The target is the cell shape determination protein CcmA from Bacteria division WOR-3.

Target sequence: MNKDDKIDSVIGKSTTIHGDVKVNGSIKVDGKVEGNVTSKESALIGKESTVKGNISCRSAVVGGKVQGNINAQDVIEFQSGAEMYGDVVCKGLIVEKGVFFEGNCRMSQETKESNK

Starting nanobody binder, numbered sequentially along the chain: EVQLQASGGGLVQAGGSLRLSCAASGSISSDYSLAWYRQSPGKERELVAKSVLIFVIYADSVKGRFTISNDAAKNTVDLQMNSLKPEDTAVYYCNARNLRGLRNSLGGDAVWGQGTQVTVSS

Modelled complex:
């Protein structure tokens, strides 16, 4: 259980970023990002947002559009209306009704020493 | 096993406020997503507010009027409803899902509380 996670950054609805965004805490994206998004914690991609690039995080909640790959250490939730174009890696996946997904998903299970 | 108990509903005039509370009987931590849904007669159940990870998500129809708040120490999630309108009249349900229990599955099991009636009169 932690502790010091907080929303370090909010990219507003009217904001477009060309370039990479790196935060130590969590990030909420409501605007557009053309570049990679890296968070040590969680990322929210809002319903009207777009990310063209890769997302690396602990967990993600996606309501908008992602064109690129998502690498999450834990959970990804795709909410109704989300569009995903690319590959996804996570430990658990929640997909609501009405999500568009085009790509591959690899979900790692709790690791044991046996064959993966 | 986690059980949920929703309370705080009632009759209120338009423009008024109510505070709903959802108490958990078991251990609920930051590993849970917690949500309020509502259902009006003849309509499907719809999301009102959701606390998932560090984020909070609201239905467009309630943004700026409703506030969900979590108290991890008390294992509760509350819904403060201000500027109530007749169209907010519904049975309100709280819901919880353990995010840590997900294992290569699409959708996890959710636990639902009993509903609490909110009636907003004009």
């Amino acid at each position: 259980m932690n502790k010091d996670d907080k929303i370090d950054s909010v990219i507003g609805k009217s904001t477009t970023i060309h370039g990479d965004v790196k935060v130590n805490g969590s990030i909420k994206v409501d605007g557009k990002v053309e570049g990679n998004v890296t968070s040590k914690e969680s990322a929210l991609i809002g319903k009207e947002s777009t990310v063209k690039g890769n997302i690396s995080c602990r967990s993600a909640v996606v309501g908008g559009k992602v064109q690129g790959n998502i690498n999450a250490q834990d959970v990804i939730e795709f909410q109704s209306g989300a569009e995903m174009y690319g590959d996804v890696v996570c430990k658990g996946l929640i997909v609501e009704k009405g999500v568009f997904f085009e790509g591959n998903c690899r979900m790692s299970q709790e690791t044991k020493e046996s064959n993966k | 096993e986690v059980q949920l108990q929703a309370s705080g509903g009632g009759l209120v005039q338009a423009g008024g406020s109510l505070r709903l509370s959802c108490a958990a009987s078991g251990s609920i931590s930051s590993d849970y997503s917690l949500a309020w849904y509502r259902q009006s007669p003849g309509k499907e159940r719809e999301l009102v507010a959701k606390s998932v990870l560090i984020f909070v998500i609201y239905a467009d129809s309630v943004k700026g009027r409703f506030t969900i708040s979590n108290d991890a120490a008390k294992n509760t999630v509350d819904l403060q409803m201000n500027s109530l309108k007749p169209e907010d009249t519904a049975v309100y349900y709280c819901n919880a899902r353990n995010l840590r229990g997900l294992r290569n599955s699409l959708g996890g099991d959710a636990v639902w509380g009993q509903g609490t009636q909110v009636t907003v009169s004009s």

Every structure and binding outcome described here is computed rather than measured.

Is I57K+L106Y predicted to sacrifice binding strength against the starting design, the first baseline?

Result: Yes, a great deal of predicted strength is sacrificed. In the baseline, binder I57 in CDR2 grazes target V61 and Q79, while L106 in CDR3 rests on target L93 and V95. The mutant cannot be placed reliably, so it is unclear whether the new charge or the bulkier ring is responsible. Neither mutation is kept.

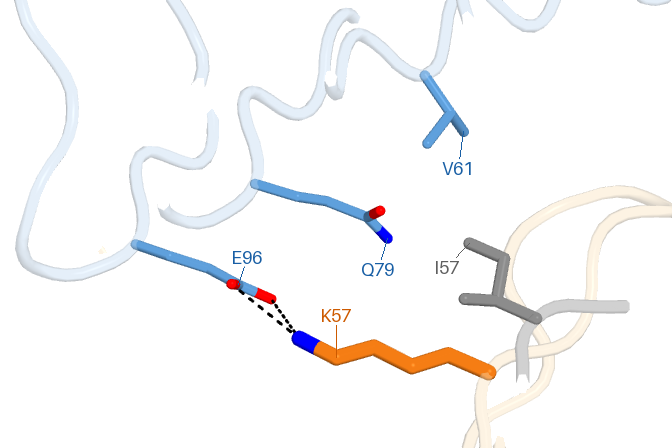
Binder I57K is shown near target V61, Q79 and E96, with the old side chain gray, the new one orange and target residues blue. These views use one predicted model apiece and draw its polar contacts as dashes; only those that persist from model to model count as bonds in the text.

Quick check on F55I+R103L+L106F: predicted gain, loss, or wash?

Result: A large loss, so the baseline stays. Binder F55 in CDR2 lies across target I7, I27, K28, S42, A43 and L44. In CDR3, R103 only brushes target K91, and L106 meets target L93 and V95. Isoleucine may be too small for the largely nonpolar patch under F55, but the mutant has no dependable pose to confirm this.

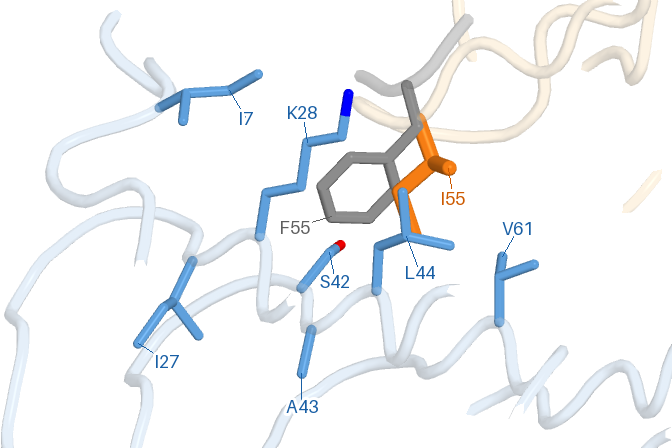
Binder F55I, laid onto the baseline pose, is shown with target I7, I27 and L44.

Is L53F+R97L+L102V expected to be better, worse, or the same as the baseline for binding the target?

Result: About the same, and it is not adopted. In CDR2, F53 keeps the leucine's contacts with target S59 and V61 and adds S42 and V75. In CDR3, L97 makes only marginal contact with target I94, where arginine packs well, and V102 trades target V75 for G92 while keeping I94. Binder L106 also leaves target V95. These gains and losses may cancel.

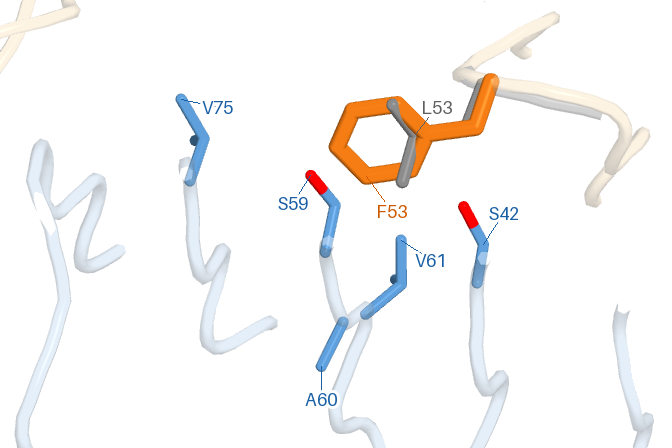
Binder L53F is shown with target S42, S59, V61 and V75.

Which bin fits the prediction for K50Y+I54V: stronger binder, weaker binder, or no change?

Result: A much weaker binder, which is set aside. The baseline's K50 in CDR2 forms salt bridges with target E77 and E96, and its I54 leans on the target loop at D5, K6 and I7. Uncharged tyrosine cannot form those bridges, and valine has less reach than isoleucine. Either could explain why no convincing pose emerges.

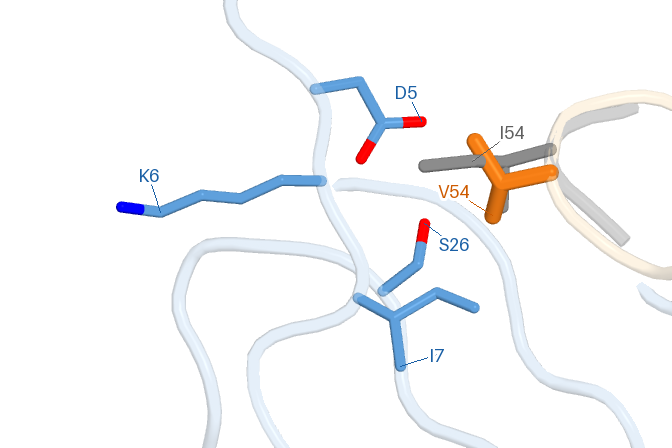
Binder I54V, laid onto the baseline pose, is shown with target D5, K6 and I7.

Does V52Y+N104S sacrifice modelled binding strength?

Result: Yes, heavily, and the baseline stands. Binder V52 in CDR2 sits against target V61, and binder N104 in CDR3 against target M107. Tyrosine may crowd the space that valine fills, and serine may fall short of the methionine, although the mutant's placement is too uncertain to tell.

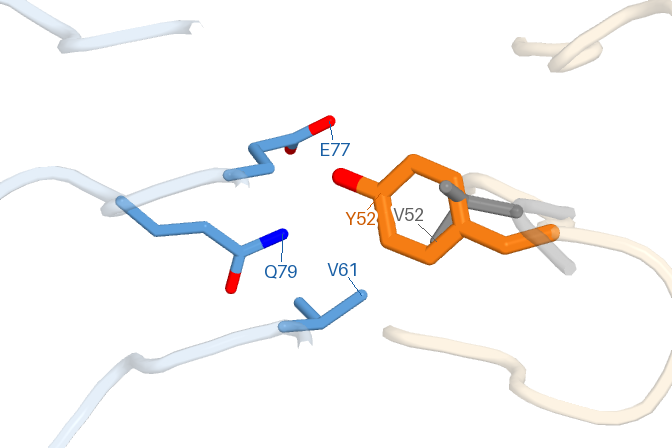
Binder V52Y, laid onto the baseline pose, is shown with target V61, E77 and Q79.

Quick check on I57Y+L102Q: computed gain, loss, or wash?

Result: A large loss, and both mutations are dropped. Binder I57 has only glancing contact with target V61 and Q79, whereas binder L102 covers the nonpolar target residues V75 and I94. A polar glutamine plausibly suits that surface poorly, but without a trustworthy pose the larger ring at binder position 57 remains a suspect too.

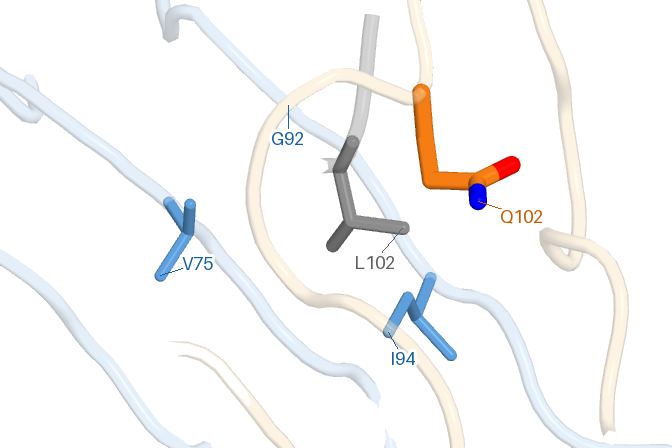
Binder L102Q is shown with target V75, G92 and I94.

For predicted binding, is I54G+G107D better, worse, or the same as the baseline?

Result: Worse, so nothing carries forward. Removing the side chain at binder position 54 turns packing against target D5, K6 and I7 into faint contact with D4, D5 and I7. Binder G107 in CDR3 skims target L93, I94 and V95, but its aspartate replacement skims only L93, and binder L106 loses target V95. Both loops appear to loosen.

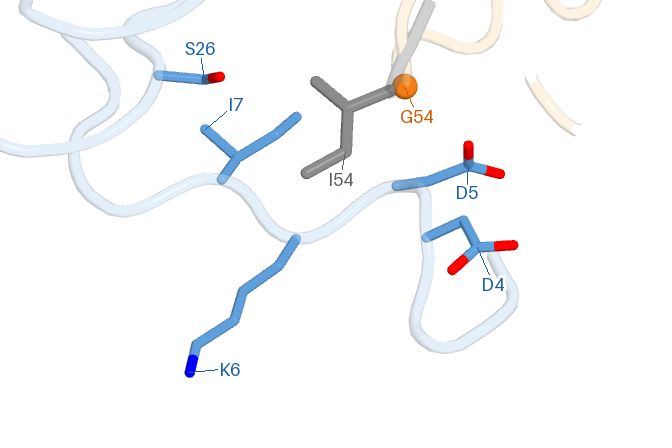
Binder I54G is shown with target D4, D5, K6 and I7.

Where does I54G+L102V fall in the predictions: stronger binder, weaker binder, or no change?

Result: Essentially no change, and the baseline remains. Binder G54 again gives up the loop packing, just grazing target I7, while binder V102 keeps target I94 but not V75. Comparison with the previous mutant suggests that G107D is harmful, that L102V offsets the cost of glycine, or both.

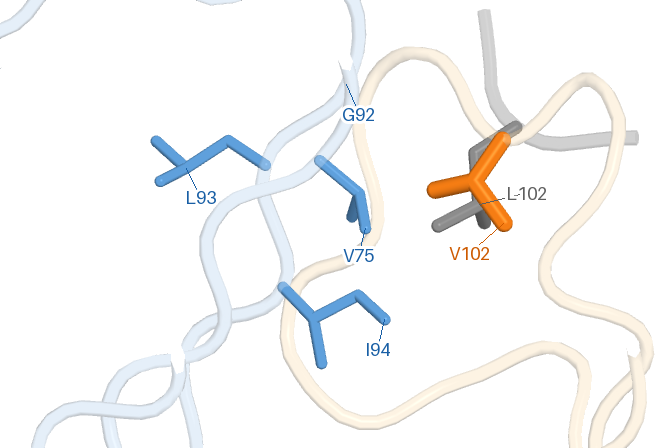
Binder L102V is shown with target V75, G92 and I94.

Does V56T+L102V sacrifice predicted binding strength?

Result: No, predicted strength improves, and this mutant becomes the baseline. Binder position 56 in CDR2 has no lasting target contact as either valine or the more polar threonine. The shorter side chain at binder position 102 exchanges target V75 for G92 and stays on I94. These contacts do not clearly explain the improvement.

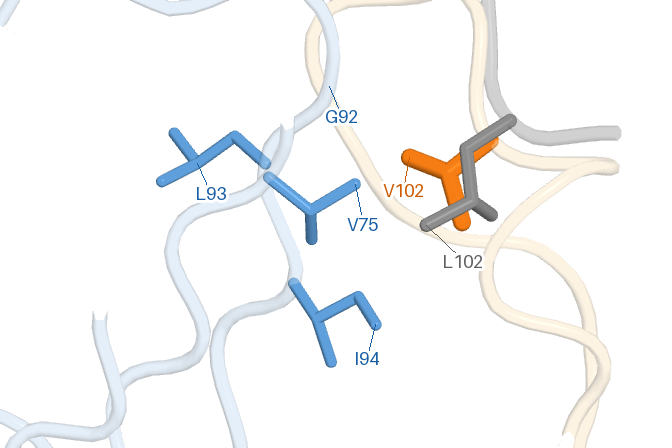
Binder L102V is shown beside target V75, G92, L93 and I94.

Quick check on Y32W+N104Y: predicted gain, loss, or wash?

Result: Gain, and both mutations join the baseline. Binder position 32 in CDR1 has no steady target contact before or after. Binder N104 by now only brushes target G92, whereas Y104 packs against target L93 and M107, nonpolar partners that plausibly suit a broad ring. A backbone hydrogen bond to target L93 is gained by binder R103 and lost by G107. Binder S30 also packs against target M1, whose backbone forms a hydrogen bond with binder D31. Neither mutation is tested alone, so the credit belongs to the pair.

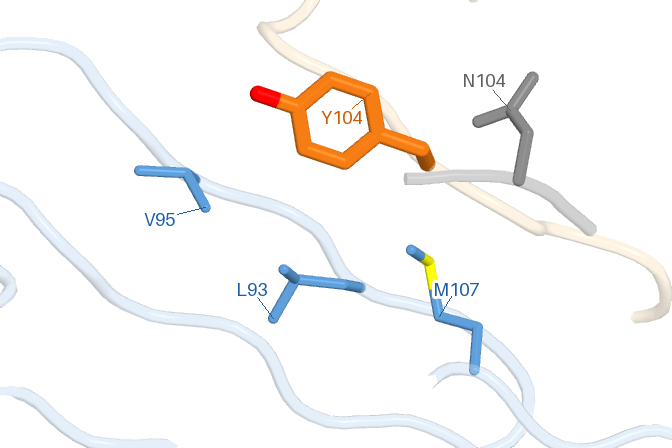
Binder N104Y is shown with target L93, V95 and M107.

Is I54D+V102L+S105P modelled as better, worse, or the same as the baseline at binding?

Result: Far worse, and it is discarded. The pose shifts. Binder D54 leaves target D5 and I7, keeps K6 and hydrogen-bonds to S26, but sits near the like-charged target E41. Binder L102 loses the valine's contact with target I94. Binder S105 forms backbone hydrogen bonds with target L93 and V95, whereas P105 merely grazes target M107. Proline lacks a backbone NH, so it probably disrupts this strand pairing. Binder R103's bond to target L93 and the CDR1 contacts with target M1 also disappear.

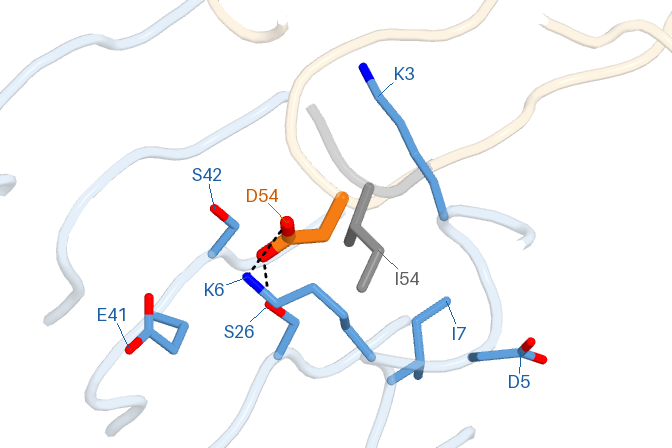
Binder I54D is shown with target K6, I7, S26 and E41.

Which bin is expected for V52I+L53F+S105A: stronger binder, weaker binder, or no change?

Result: A stronger binder in the prediction, and the new baseline. Binder I52 keeps target V61 and extends to E77. Binder F53 adds target A60 and V75 to the leucine's S42, S59 and V61. Binder A105 gives up serine's packing on target I94 but preserves the backbone bonds to L93 and V95. Elsewhere, binder G107 gains a backbone bond to target V95, and framework E44 a salt bridge with target K97. Fuller packing alongside intact strand pairing is a likely explanation.

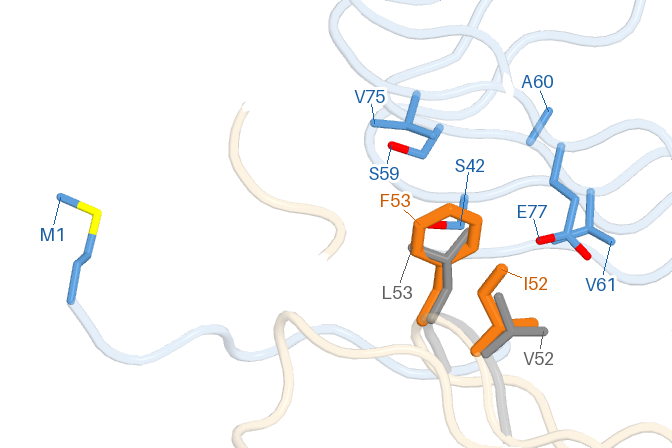
Binder L53F+V52I is shown with target A60, V61, V75 and E77.

Does R97D+L106W sacrifice computed binding strength?

Result: Yes, by a wide margin, so the baseline holds. Binder R97 lies against target I94, but the short, acidic D97 has no stable contact. Binder W106 presses on target V95 more fully than leucine does, yet the salt bridge from binder E44 to target K97 is lost. The extra packing apparently cannot make up for the other changes.

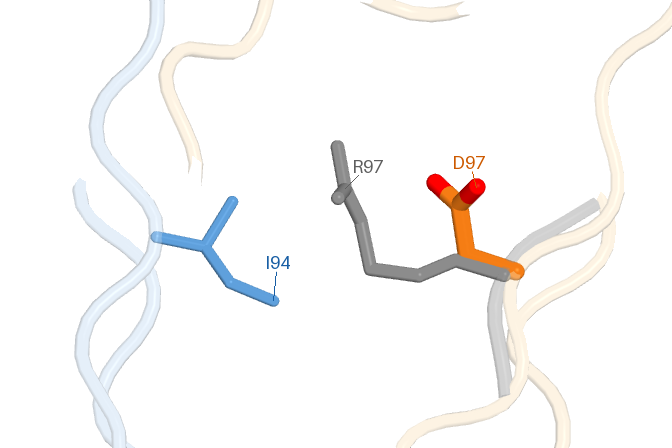
Binder R97D is shown with target I94.

Quick check on I54L+I57A: modelled gain, loss, or wash?

Result: A large loss, and neither mutation is retained. Binder L54 keeps target D5 and K6 but misses I7, and binder A57 loses the contact that I57 now makes with target L44. Binder F53 leaves target A60, and the E44 salt bridge to target K97 breaks. Binder R97 does gain a bridge to target E96, and binder D60 is no longer close to the like-charged target E48, but the lost nonpolar packing seems to matter more.

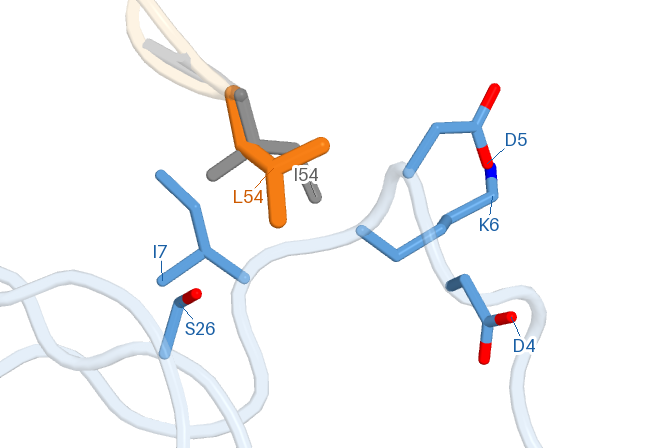
Binder I54L is shown with target D5, K6 and I7.

Is R97V+R103W predicted to bind better than, worse than, or the same as the baseline?

Result: Worse, leaving the baseline unchanged. Binder W103 keeps the backbone bond to target L93 and adds packing on M107. However, binder V97 scarcely reaches target I94, where arginine rests, and binder V102 moves from target I94 to V75. Uncovering I94 may cost more than the tryptophan adds.

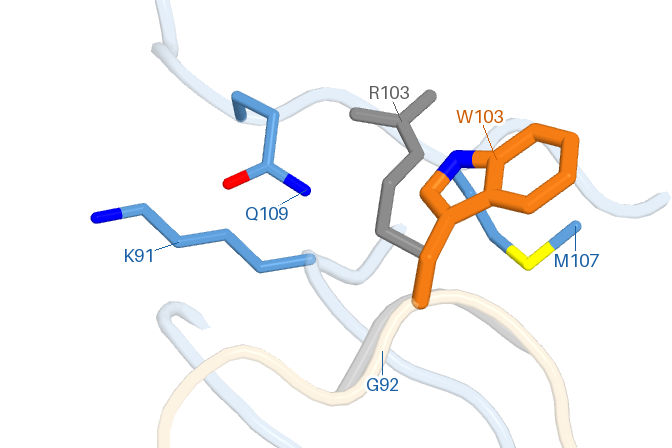
Binder R103W is shown with target K91, G92, M107 and Q109.

How does the prediction sort I52E+F55I: stronger binder, weaker binder, or no change?

Result: A much weaker binder, which is not kept. Binder I52 rests on target V61 and E77, and binder F55 spans target I7, S26, I27, S42, A43 and L44. The mutant has no reliable pose. Glutamate would presumably be repelled by target E77, and F55I again accompanies a steep decline, though never on its own.

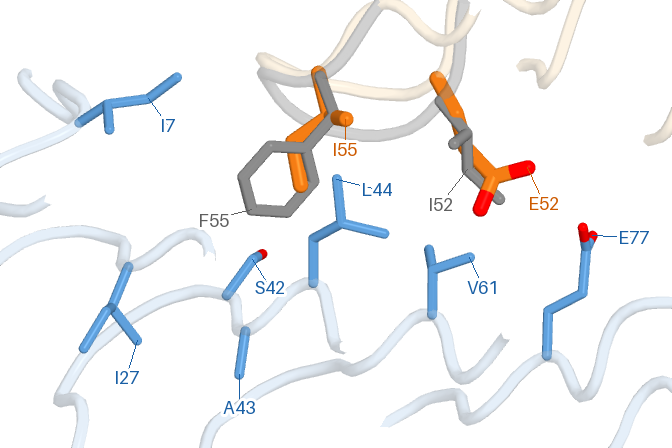
Binder F55I+I52E, laid onto the baseline pose, is shown with target I7, L44, V61 and E77.

Is V102S+A105L expected to sacrifice binding strength?

Result: Yes, predicted strength is sacrificed, and the baseline stays. The small, polar binder S102 loses valine's hold on target I94. Binder L105 packs against target M107 but lacks alanine's backbone bonds to L93 and V95. Binder R103 loses its bond to target L93, and Y104 its packing on target L93 and M107, suggesting that CDR3 slips off the strand.

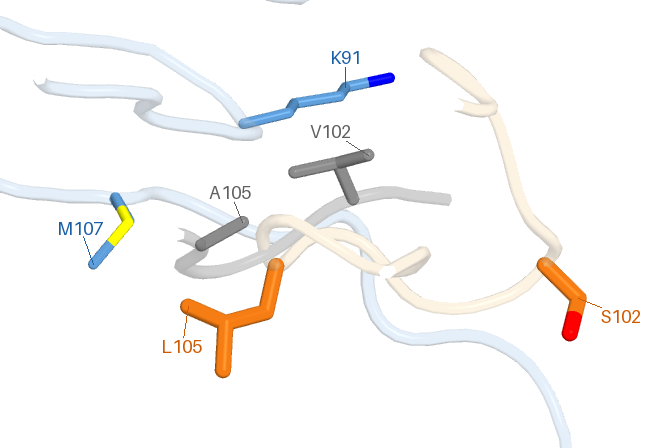
Binder A105L+V102S is shown with target K91 and M107, with the baseline binder laid onto the mutant's pose.

The best design overall carries Y32W+V52I+L53F+V56T+L102V+N104Y+S105A. It is predicted to bind far better than the starting nanobody, and its interface is modelled with confidence.

Final sequence: EVQLQASGGGLVQAGGSLRLSCAASGSISSDWSLAWYRQSPGKERELVAKSIFIFTIYADSVKGRFTISNDAAKNTVDLQMNSLKPEDTAVYYCNARNLRGVRYALGGDAVWGQGTQVTVSS

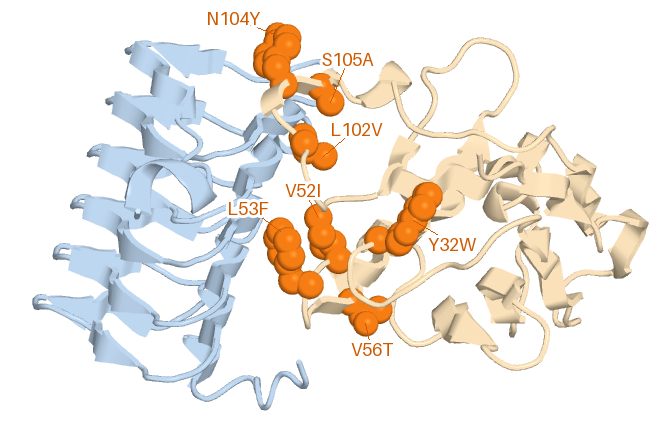
The whole final complex is shown with the target pale blue, the binder pale orange and side chains that differ from the start as orange spheres.

The predictions favor a binder that covers CcmA's nonpolar strand surface with CDR2 and pairs CDR3 with the target backbone at L93 and V95. Because the mutations come in groups, preferences at single positions are inferences. In CDR2, the favored pattern is a positive K50 for target E77 and E96, a branched nonpolar residue at 52, aromatic rings at 53 and 55, and isoleucines at 54 and 57 to reach target I7 and L44. In CDR3, it is a long R97 and a compact V102 over target I94, an aromatic 104 against target L93 and M107, and small residues at 105 and 107 that leave the backbone free to pair. Framework E44 adds a salt bridge to target K97.

The predictions disfavor mutants that remove the binder's charge at 50, shrink F55, put acids at 52, 54, 97 or 107, make 102 polar, or place proline or a bulky side chain at 105. Aromatic replacements at binder position 106 appear only in mutants predicted to bind far more weakly.